Q: What is the target, and where does the binder sit?

A: It is 7,8-dihydroneopterin aldolase from Paludibaculum, an enzyme of folate synthesis. A 64-residue helical minibinder lies across a site made largely of loops, with neighbouring helix and strand residues. All structures and outcomes here are computed, with no experimental measurement behind them.

Q: Here is the target sequence: MDKILLRGVHLTVHLGVPPEERSIPQEIVLDLDVEFDTRPAGLSDDFKLTVDYAAMHTVVRRVATERHYSLVECMAERIAAALLAEFPIESARVLLMKPAALRGRKVDYPAVEILRRRDG

And here is the starting binder: QPLTEPEQRRLANVSRQLEGLAELPDREGSVEQAEKMARRFLPPSVARRKMAEFRRARDAYHAQ

This is the structural model for those sequences.
């Protein structure tokens, strides 16, 4: 299936299990892949026939910033759920990276990657 | 039952897709694509209403 991609989405969020960490804004990096048949838009050059990646970015930013989160898993789940609820896409893959979290342990970043499909 | 806010946004997004499909020539399978889109992404009763709207819009557009 064709995909629409957002790579390297930088967001400033409140995230972390310790309250002290969560109270301080931190940057996360997110990659998004959505499955959508892009052929009608590609053959017609008609914007109405695609899924607007700027609109998807707006939803991602809203969900990531509308509340404080303890776990990256929860933020990723809510982002995927919002995208599936609001857009006519078949799936959302969310890779969410927390670059600063384990810097003292010589780890570039911990991350979660989830794939959620529209299922009946 | 009323649609939730996210469901209303999906309906708006699908409606925009259907508007574009209604303007395509019939030989490009636009009717089949519209039916697949509506059935896949809308509740059945909403899908039936949107497909009726789609067919009317398509007929009006191509009668010009």
């Amino acid at each position: 299936m064709d995909k629409i991609l957002l790579r390297g989405v930088h967001l400033t969020v409140h995230l972390g299990v310790p309250p002290e960490e969560r109270s301080i804004p931190q940057e996360i990096v997110l990659d998004l892949d959505v499955e959508f048949d892009t052929r009608p838009a590609g053959l017609s050059d008609d914007f109405k026939l695609t899924v607007d990646y700027a609109a998807m970015h707006t939803v991602v930013r809203r969900v990531a910033t509308e509340r404080h989160y303890s776990l990256v898993e929860c933020m990723a789940e809510r982002i995927a759920a919002a995208l599936l609820a609001e857009f006519p896409i078949e799936s959302a893959r969310v890779l969410l990276m927390k670059p600063a979290a384990l810097r003292g342990r010589k780890v570039d970043y911990p991350a979660v990657e989830i794939l959620r499909r529209r299922d009946g | 039952q009323p649609l939730t806010e996210p469901e209303q946004r999906r309906l708006a997004n699908v409606s925009r897709q259907l508007e574009g499909l209604a303007e395509l020539p019939d030989r490009e399978g636009s009717v089949e694509q519209a039916e697949k889109m509506a059935r896949r992404f809308l509740p059945p009763s909403v899908a039936r209403r949107k497909m009726a709207e789609f067919r009317r819009a398509r007929d009006a557009y191509h009668a010009q």

How do they meet?

A: The binder's first helix runs from target A85, E86, F87 and P88 to target F36, K48 and L49. Its second helix reaches target P88, I89, E90 and R118.

Q: What does the mutant Q17→T + F41→L do?

A: It ranks far worse. Binder Q17 lies against target F36 and L49 and hydrogen-bonds to the T50 backbone, while binder F41 rests on target P88, I89 and R118. Both replacements are smaller and may leave gaps, but the mutant cannot be placed reliably.

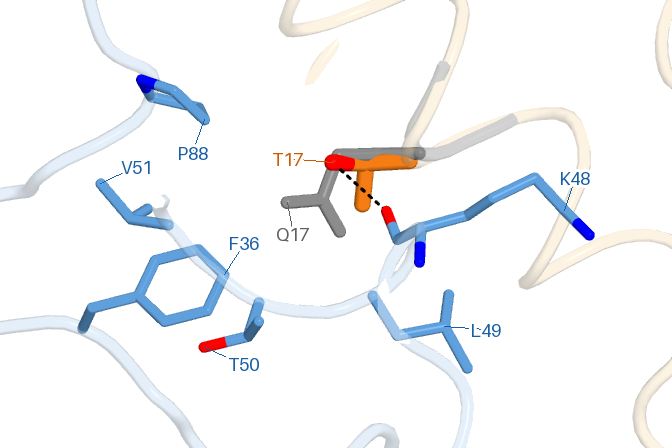
Binder Q17→T near target F36, L49 and T50, with the old side chain gray, the new one orange and target residues blue. Dashes in these pictures mark polar contacts in a single prediction; the description keeps to bonds found in a majority of the models.

Q: And P6→H + R10→F, in the first helix?

A: The pair is predicted to be neutral. H6 keeps proline's contact with target A85 and adds a hydrogen bond to E86. F10 gives up arginine's backbone hydrogen bonds but spreads onto target P88 and R118. Gains and losses may cancel, and the starting design remains the running best.

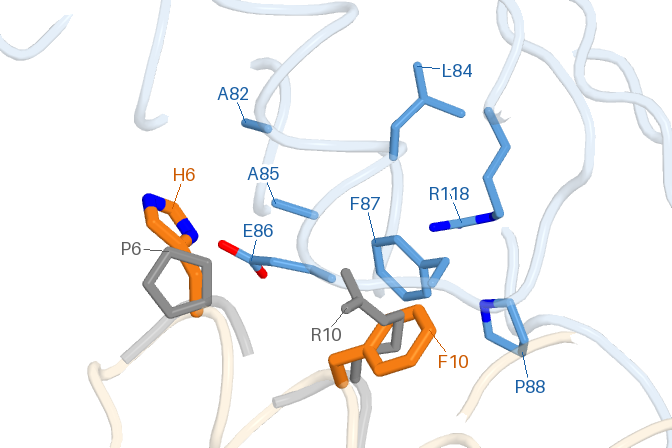
Binder P6→H + R10→F beside target A85, E86, F87, P88 and R118.

Q: How does L21→A + Q33→L fare?

A: It ranks better and becomes the running best. A21 largely withdraws from target L49, but L33, in the second helix, settles onto target P40, which glutamine only grazed. Binder N13 also gains contact with target P88. Leucine plausibly suits the nonpolar proline ring, though neither swap is seen alone.

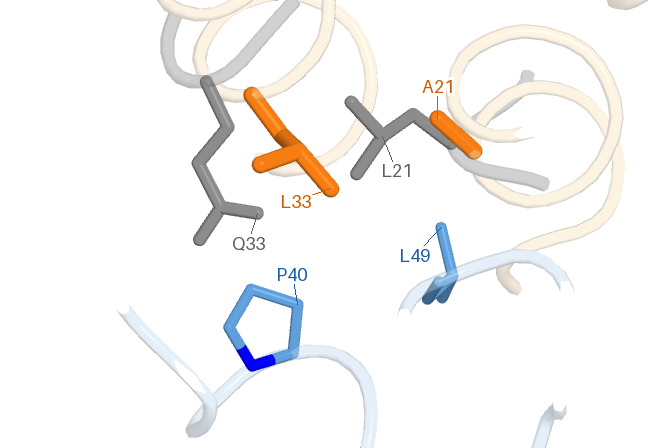
Binder L21→A + Q33→L with target P40 and L49.

Q: What about R16→S + R40→Q?

A: This is predicted to be severely damaging. Binder R16 lies along target K48, and binder R40 forms salt bridges with target E90 and D119. Losing their reach and charge may matter, but no dependable binding geometry emerges.

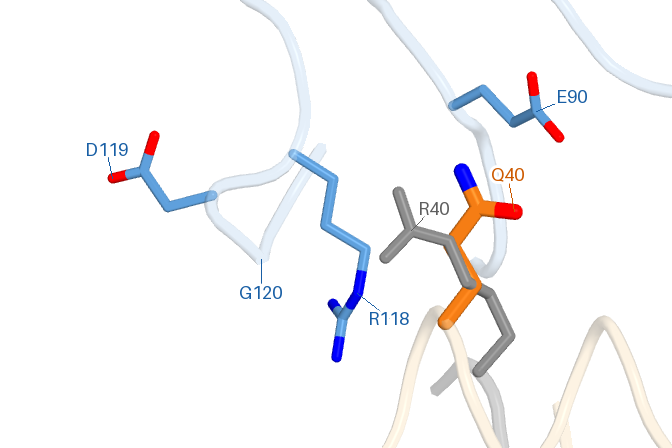
Binder R40→Q near target E90, R118 and D119.

Q: What happens with E5→P + L11→A + Q17→Y?

A: The combination is predicted to be beneficial, and all three swaps join the running best. Positions 5 and 11 make no lasting target contact before or after. Y17 loses glutamine's hydrogen bond to the target T50 backbone but stays against F36 and L49. An aromatic ring may suit that hydrophobic patch, although the other swaps could act through the binder's fold.

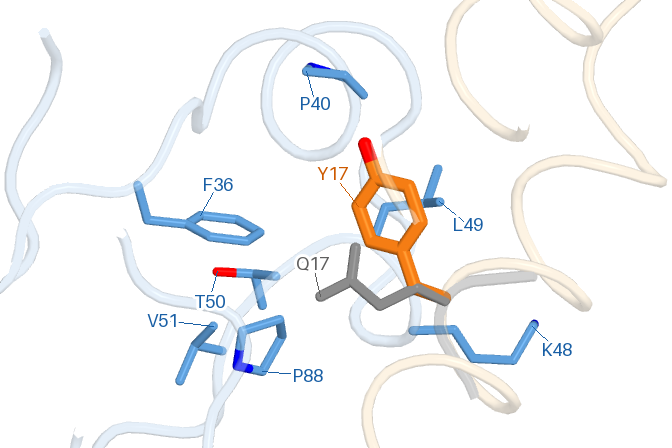
Binder Q17→Y among target F36, L49 and T50.

Q: And E19→Q + V46→E + A63→R?

A: These are predicted to be tolerated, with no real gain, so they are not kept. Q19 touches target K48 as glutamate did, and positions 46 and 63, in the third helix, stay off the interface. Binder V14 loses contact with target P88.

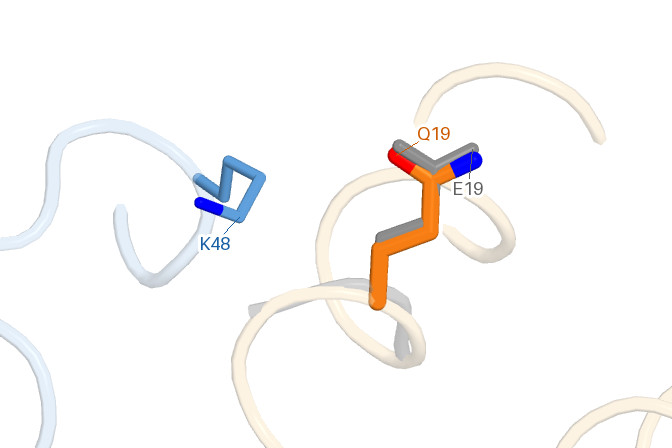
Binder E19→Q next to target K48.

Q: How about E23→V + L33→F?

A: It ranks worse. Valine removes binder E23's salt bridge with target K48, along with its proximity to the like-charged D46. F33 keeps target P40 and adds R39. The lost charge pair may outweigh that added contact.

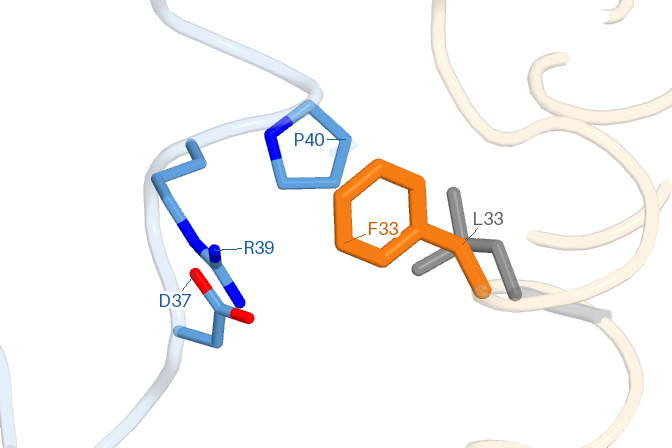
Binder L33→F near target R39 and P40.

Q: What comes of E7→L + L33→I + F41→K?

A: The mutant is predicted to be strongly deleterious. Position 7 still only brushes target A85, while I33 slips back from P40. K41 gains a salt bridge with target E90 and a hydrogen bond to the I89 backbone, but brings positive charge near R118. Binder E23 also loses its salt bridge. The new polar contacts seem a poor trade for nonpolar packing.

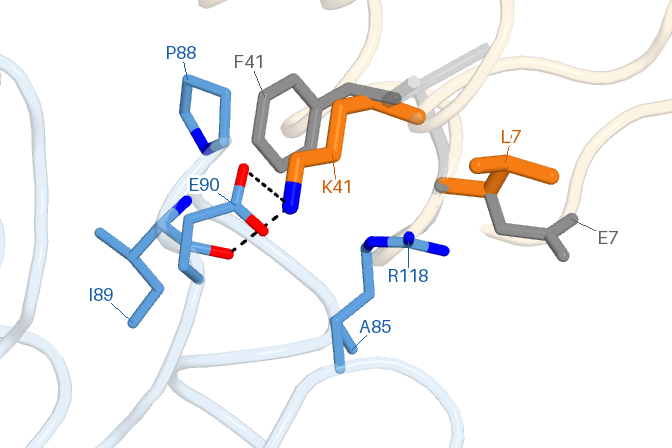
Binder E7→L + F41→K with target A85, P88, I89, E90 and R118.

Q: What of V14→I + G20→K, both in the first helix?

A: That ranks much worse. I14 meets target P88 as valine did. Where glycine skimmed the target loop, K20 presses on D46, K48 and L49 and forms a salt bridge with D46. Binder R16 meanwhile loses its hold on target K48 and T50, suggesting that added bulk displaces the helix.

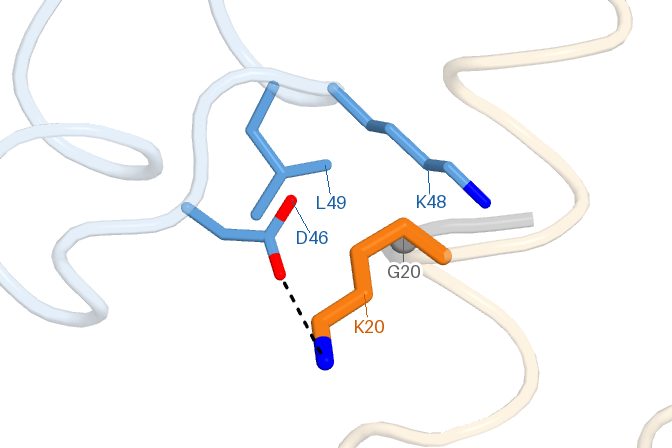
Binder G20→K against target D46, K48 and L49.

Q: And P6→N + E23→R?

A: It is predicted to be very damaging. N6 keeps target A85 and adds E86. R23 still touches target K48, but a salt bridge gives way to two positive side chains together, a plausible cause. Binder R10 also shifts a hydrogen bond from the target's A85 backbone to L84.

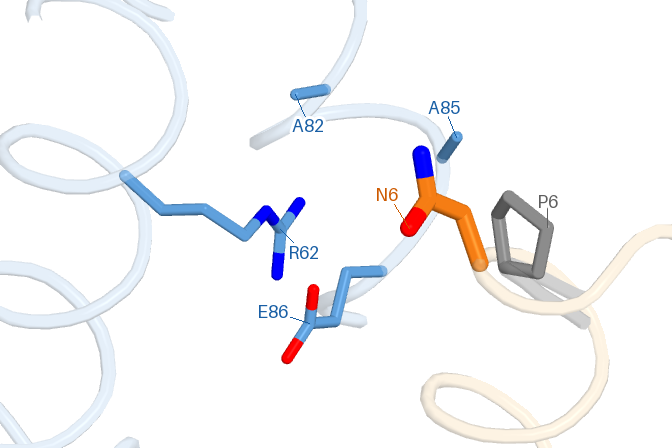
Binder P6→N beside target A85 and E86.

Q: Where does E7→R + Y17→W + F41→L land?

A: It ranks far worse, and its position on the target is uncertain. Binder E7 is marginal to the interface, whereas Y17 covers target F36 and L49, and F41 covers P88 and I89. Tryptophan may be too large or leucine too small.

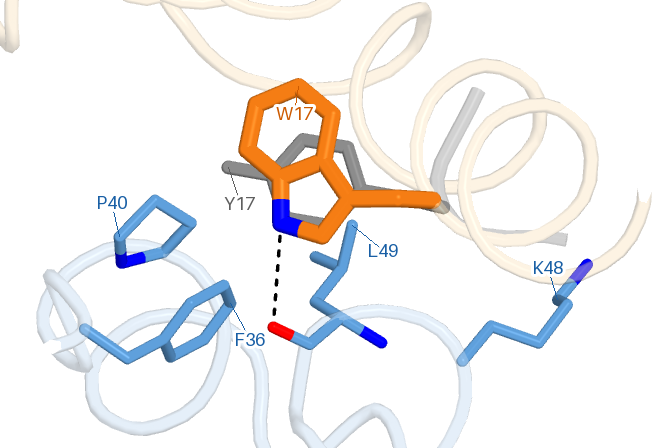
Binder Y17→W near target F36, P40, K48 and L49.

Q: What does N13→R + R40→Y do?

A: It is predicted to be highly deleterious. R13 keeps asparagine's contacts and adds a salt bridge with target E86. Y40 trades the salt bridge with target E90 for a hydrogen bond and loses bonds to the R118 and G120 backbone. Binder R10 and R16 lose hydrogen bonds too, so the disturbance appears to spread.

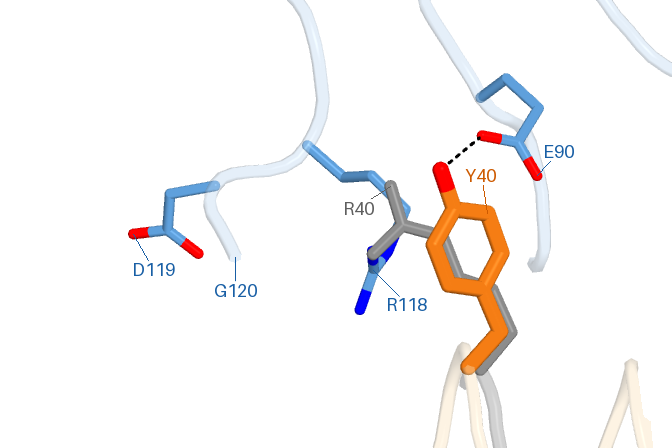
Binder R40→Y with target E90, R118 and G120.

Q: And R9→Q + N13→Y?

A: This pair is predicted to be neutral, leaving the running best unchanged. Q9 loses the salt bridge with target E86 but also avoids the like charge of R62. Y13 stays on target F87 and P88 without asparagine's hydrogen bond to the E86 backbone. Those polar links appear dispensable in this combination.

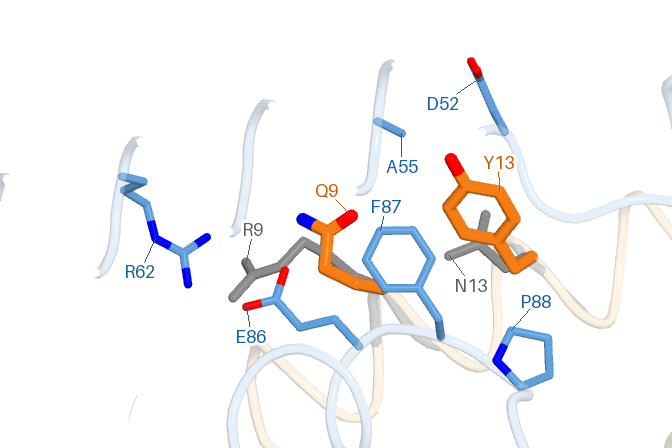
Binder R9→Q + N13→Y near target R62, E86, F87 and P88.

Q: How does R9→N + R16→D compare?

A: It ranks far worse, with no trustworthy placement. Binder R9 pairs with target E86, and binder R16 reaches K48 and the T50 backbone. Since glutamine is tolerated at 9, suspicion falls on the short, acidic D16, though this mutant cannot settle it.

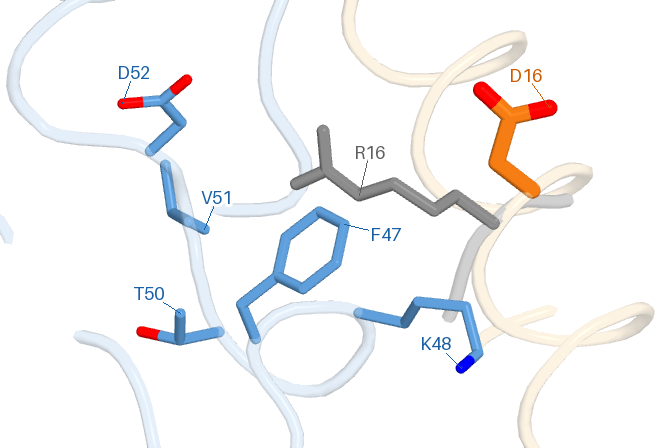
Binder R16→D, laid onto the earlier design's pose, near target K48 and T50.

Q: What about R16→W + Y17→W + F41→L?

A: These are predicted to be severely damaging, and no clear complex results. The swaps alter the binder's contacts with target K48 and T50, with F36 and L49, and with P88 and I89. Every mutant carrying L41 fares badly, but always alongside a swap at 17.

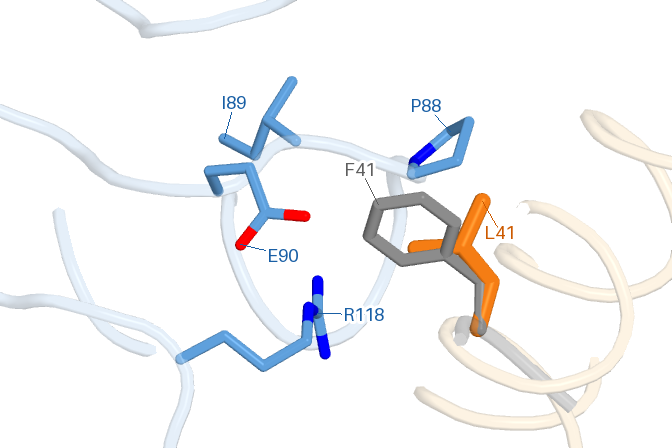
Binder F41→L, laid onto the earlier design's pose, by target P88, I89 and R118.

Q: And E19→Q + R58→Y?

A: It is predicted to be advantageous and becomes the running best. Q19 keeps the contact with target K48, and position 58, in the third helix, has no steady target contact either way. The contacts do not explain the gain, and Q19 earlier appeared in a neutral mutant.

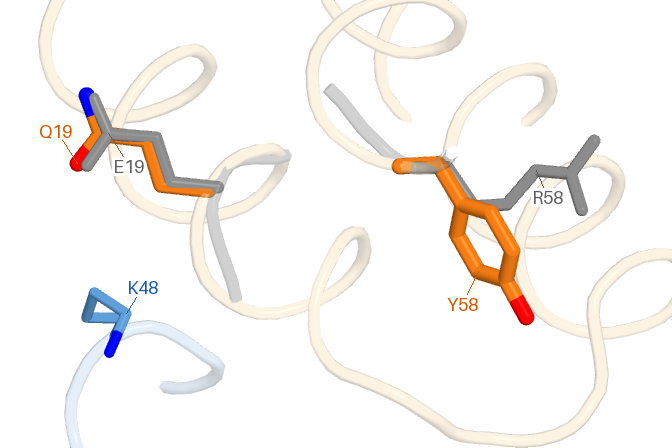
Binder E19→Q + R58→Y, with target K48.

Q: What is the outcome of E7→Y + L24→W?

A: It ranks worse. Y7 stays at the fringe of target A85. W24, in the loop after the first helix, keeps leucine's contact with target L49 and adds P40, while binder R10 loses touch with P88. The larger ring may nudge the binder out of position.

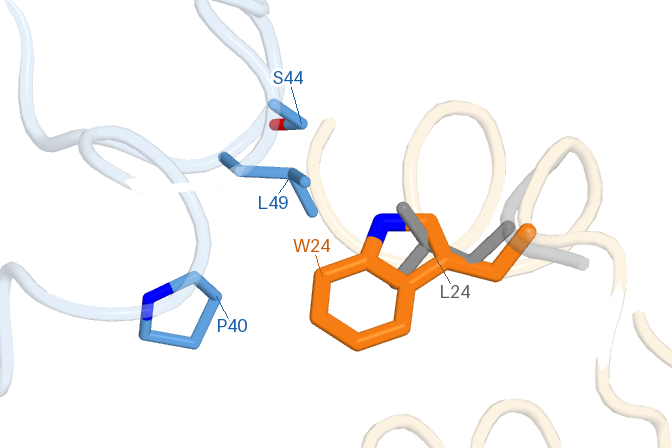
Binder L24→W near target P40 and L49.

Q: And R9→W + G20→Y?

A: The pair is predicted to be strongly deleterious, and the binding geometry is unresolved. W9 cannot form arginine's salt bridge with target E86, and Y20 puts a ring where glycine sits close to target D46, K48 and L49. Crowding at 20 would also fit the lysine mutant.

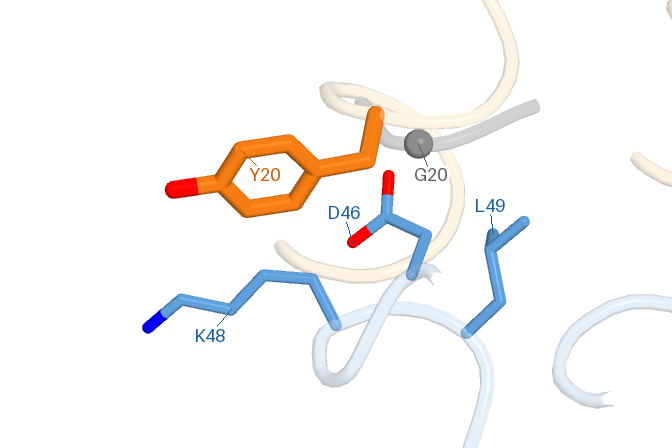
Binder G20→Y beside target D46, K48 and L49.

Q: How does E7→R + E23→N do?

A: It ranks worse. R7 scarcely meets target A85, just like glutamate. N23 loses the salt bridge with target K48, and binder Q19 leaves K48 as well, again suggesting that an acid at 23 helps hold this end.

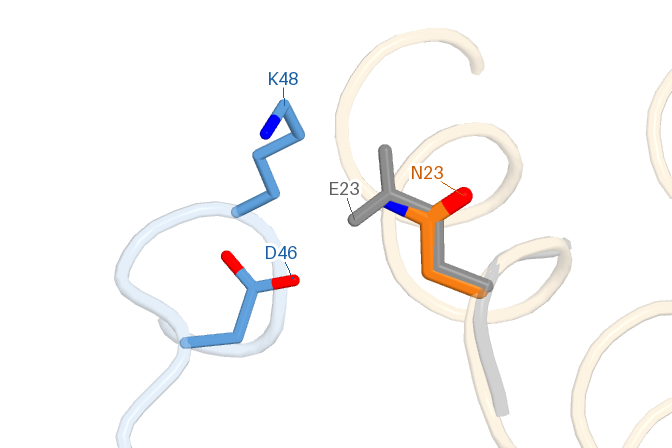
Binder E23→N near target D46 and K48.

Q: Which design is best overall?

A: The one carrying E5→P + L11→A + Q17→Y + E19→Q + L21→A + Q33→L + R58→Y. It ranks far better than the start, with a confidently predicted interface.

Its sequence is: QPLTPPEQRRAANVSRYLQGAAELPDREGSVELAEKMARRFLPPSVARRKMAEFRRAYDAYHAQ

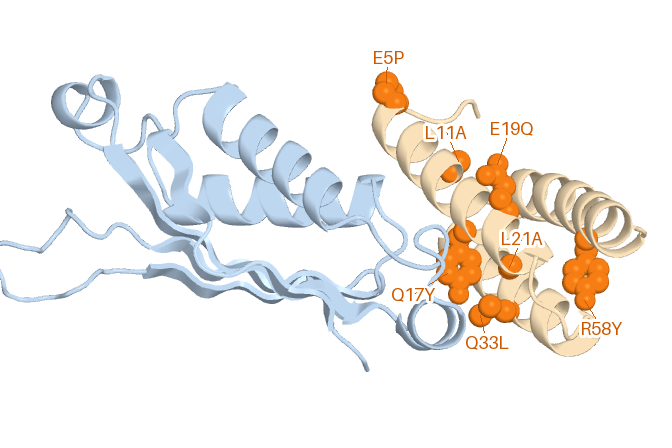
The final complex, with the target pale blue, the binder pale orange and side chains that differ from the start as orange spheres.

Q: What does this target want from a binder?

A: Swaps always come in groups, so each preference is an inference. The predictions favor nonpolar cover: tyrosine at binder 17 on target F36 and L49, leucine at 33 on P40, and phenylalanine at 41 on P88 and I89, supported by binder V14, L24 and M37. Around this they favor arginine at 16 for target K48 and T50, glutamate at 23 for K48, and arginine at 40 for E90. Binder positions 6, 9, 10 and 13, facing target A85 through P88, accept some substitutions.

The predictions disfavor bulk in place of binder G20, tryptophan at 17 or 24, leucine or lysine at 41, and losing the charges at 16, 23 or 40. A new salt bridge appears to be worth little when it disturbs the fit elsewhere.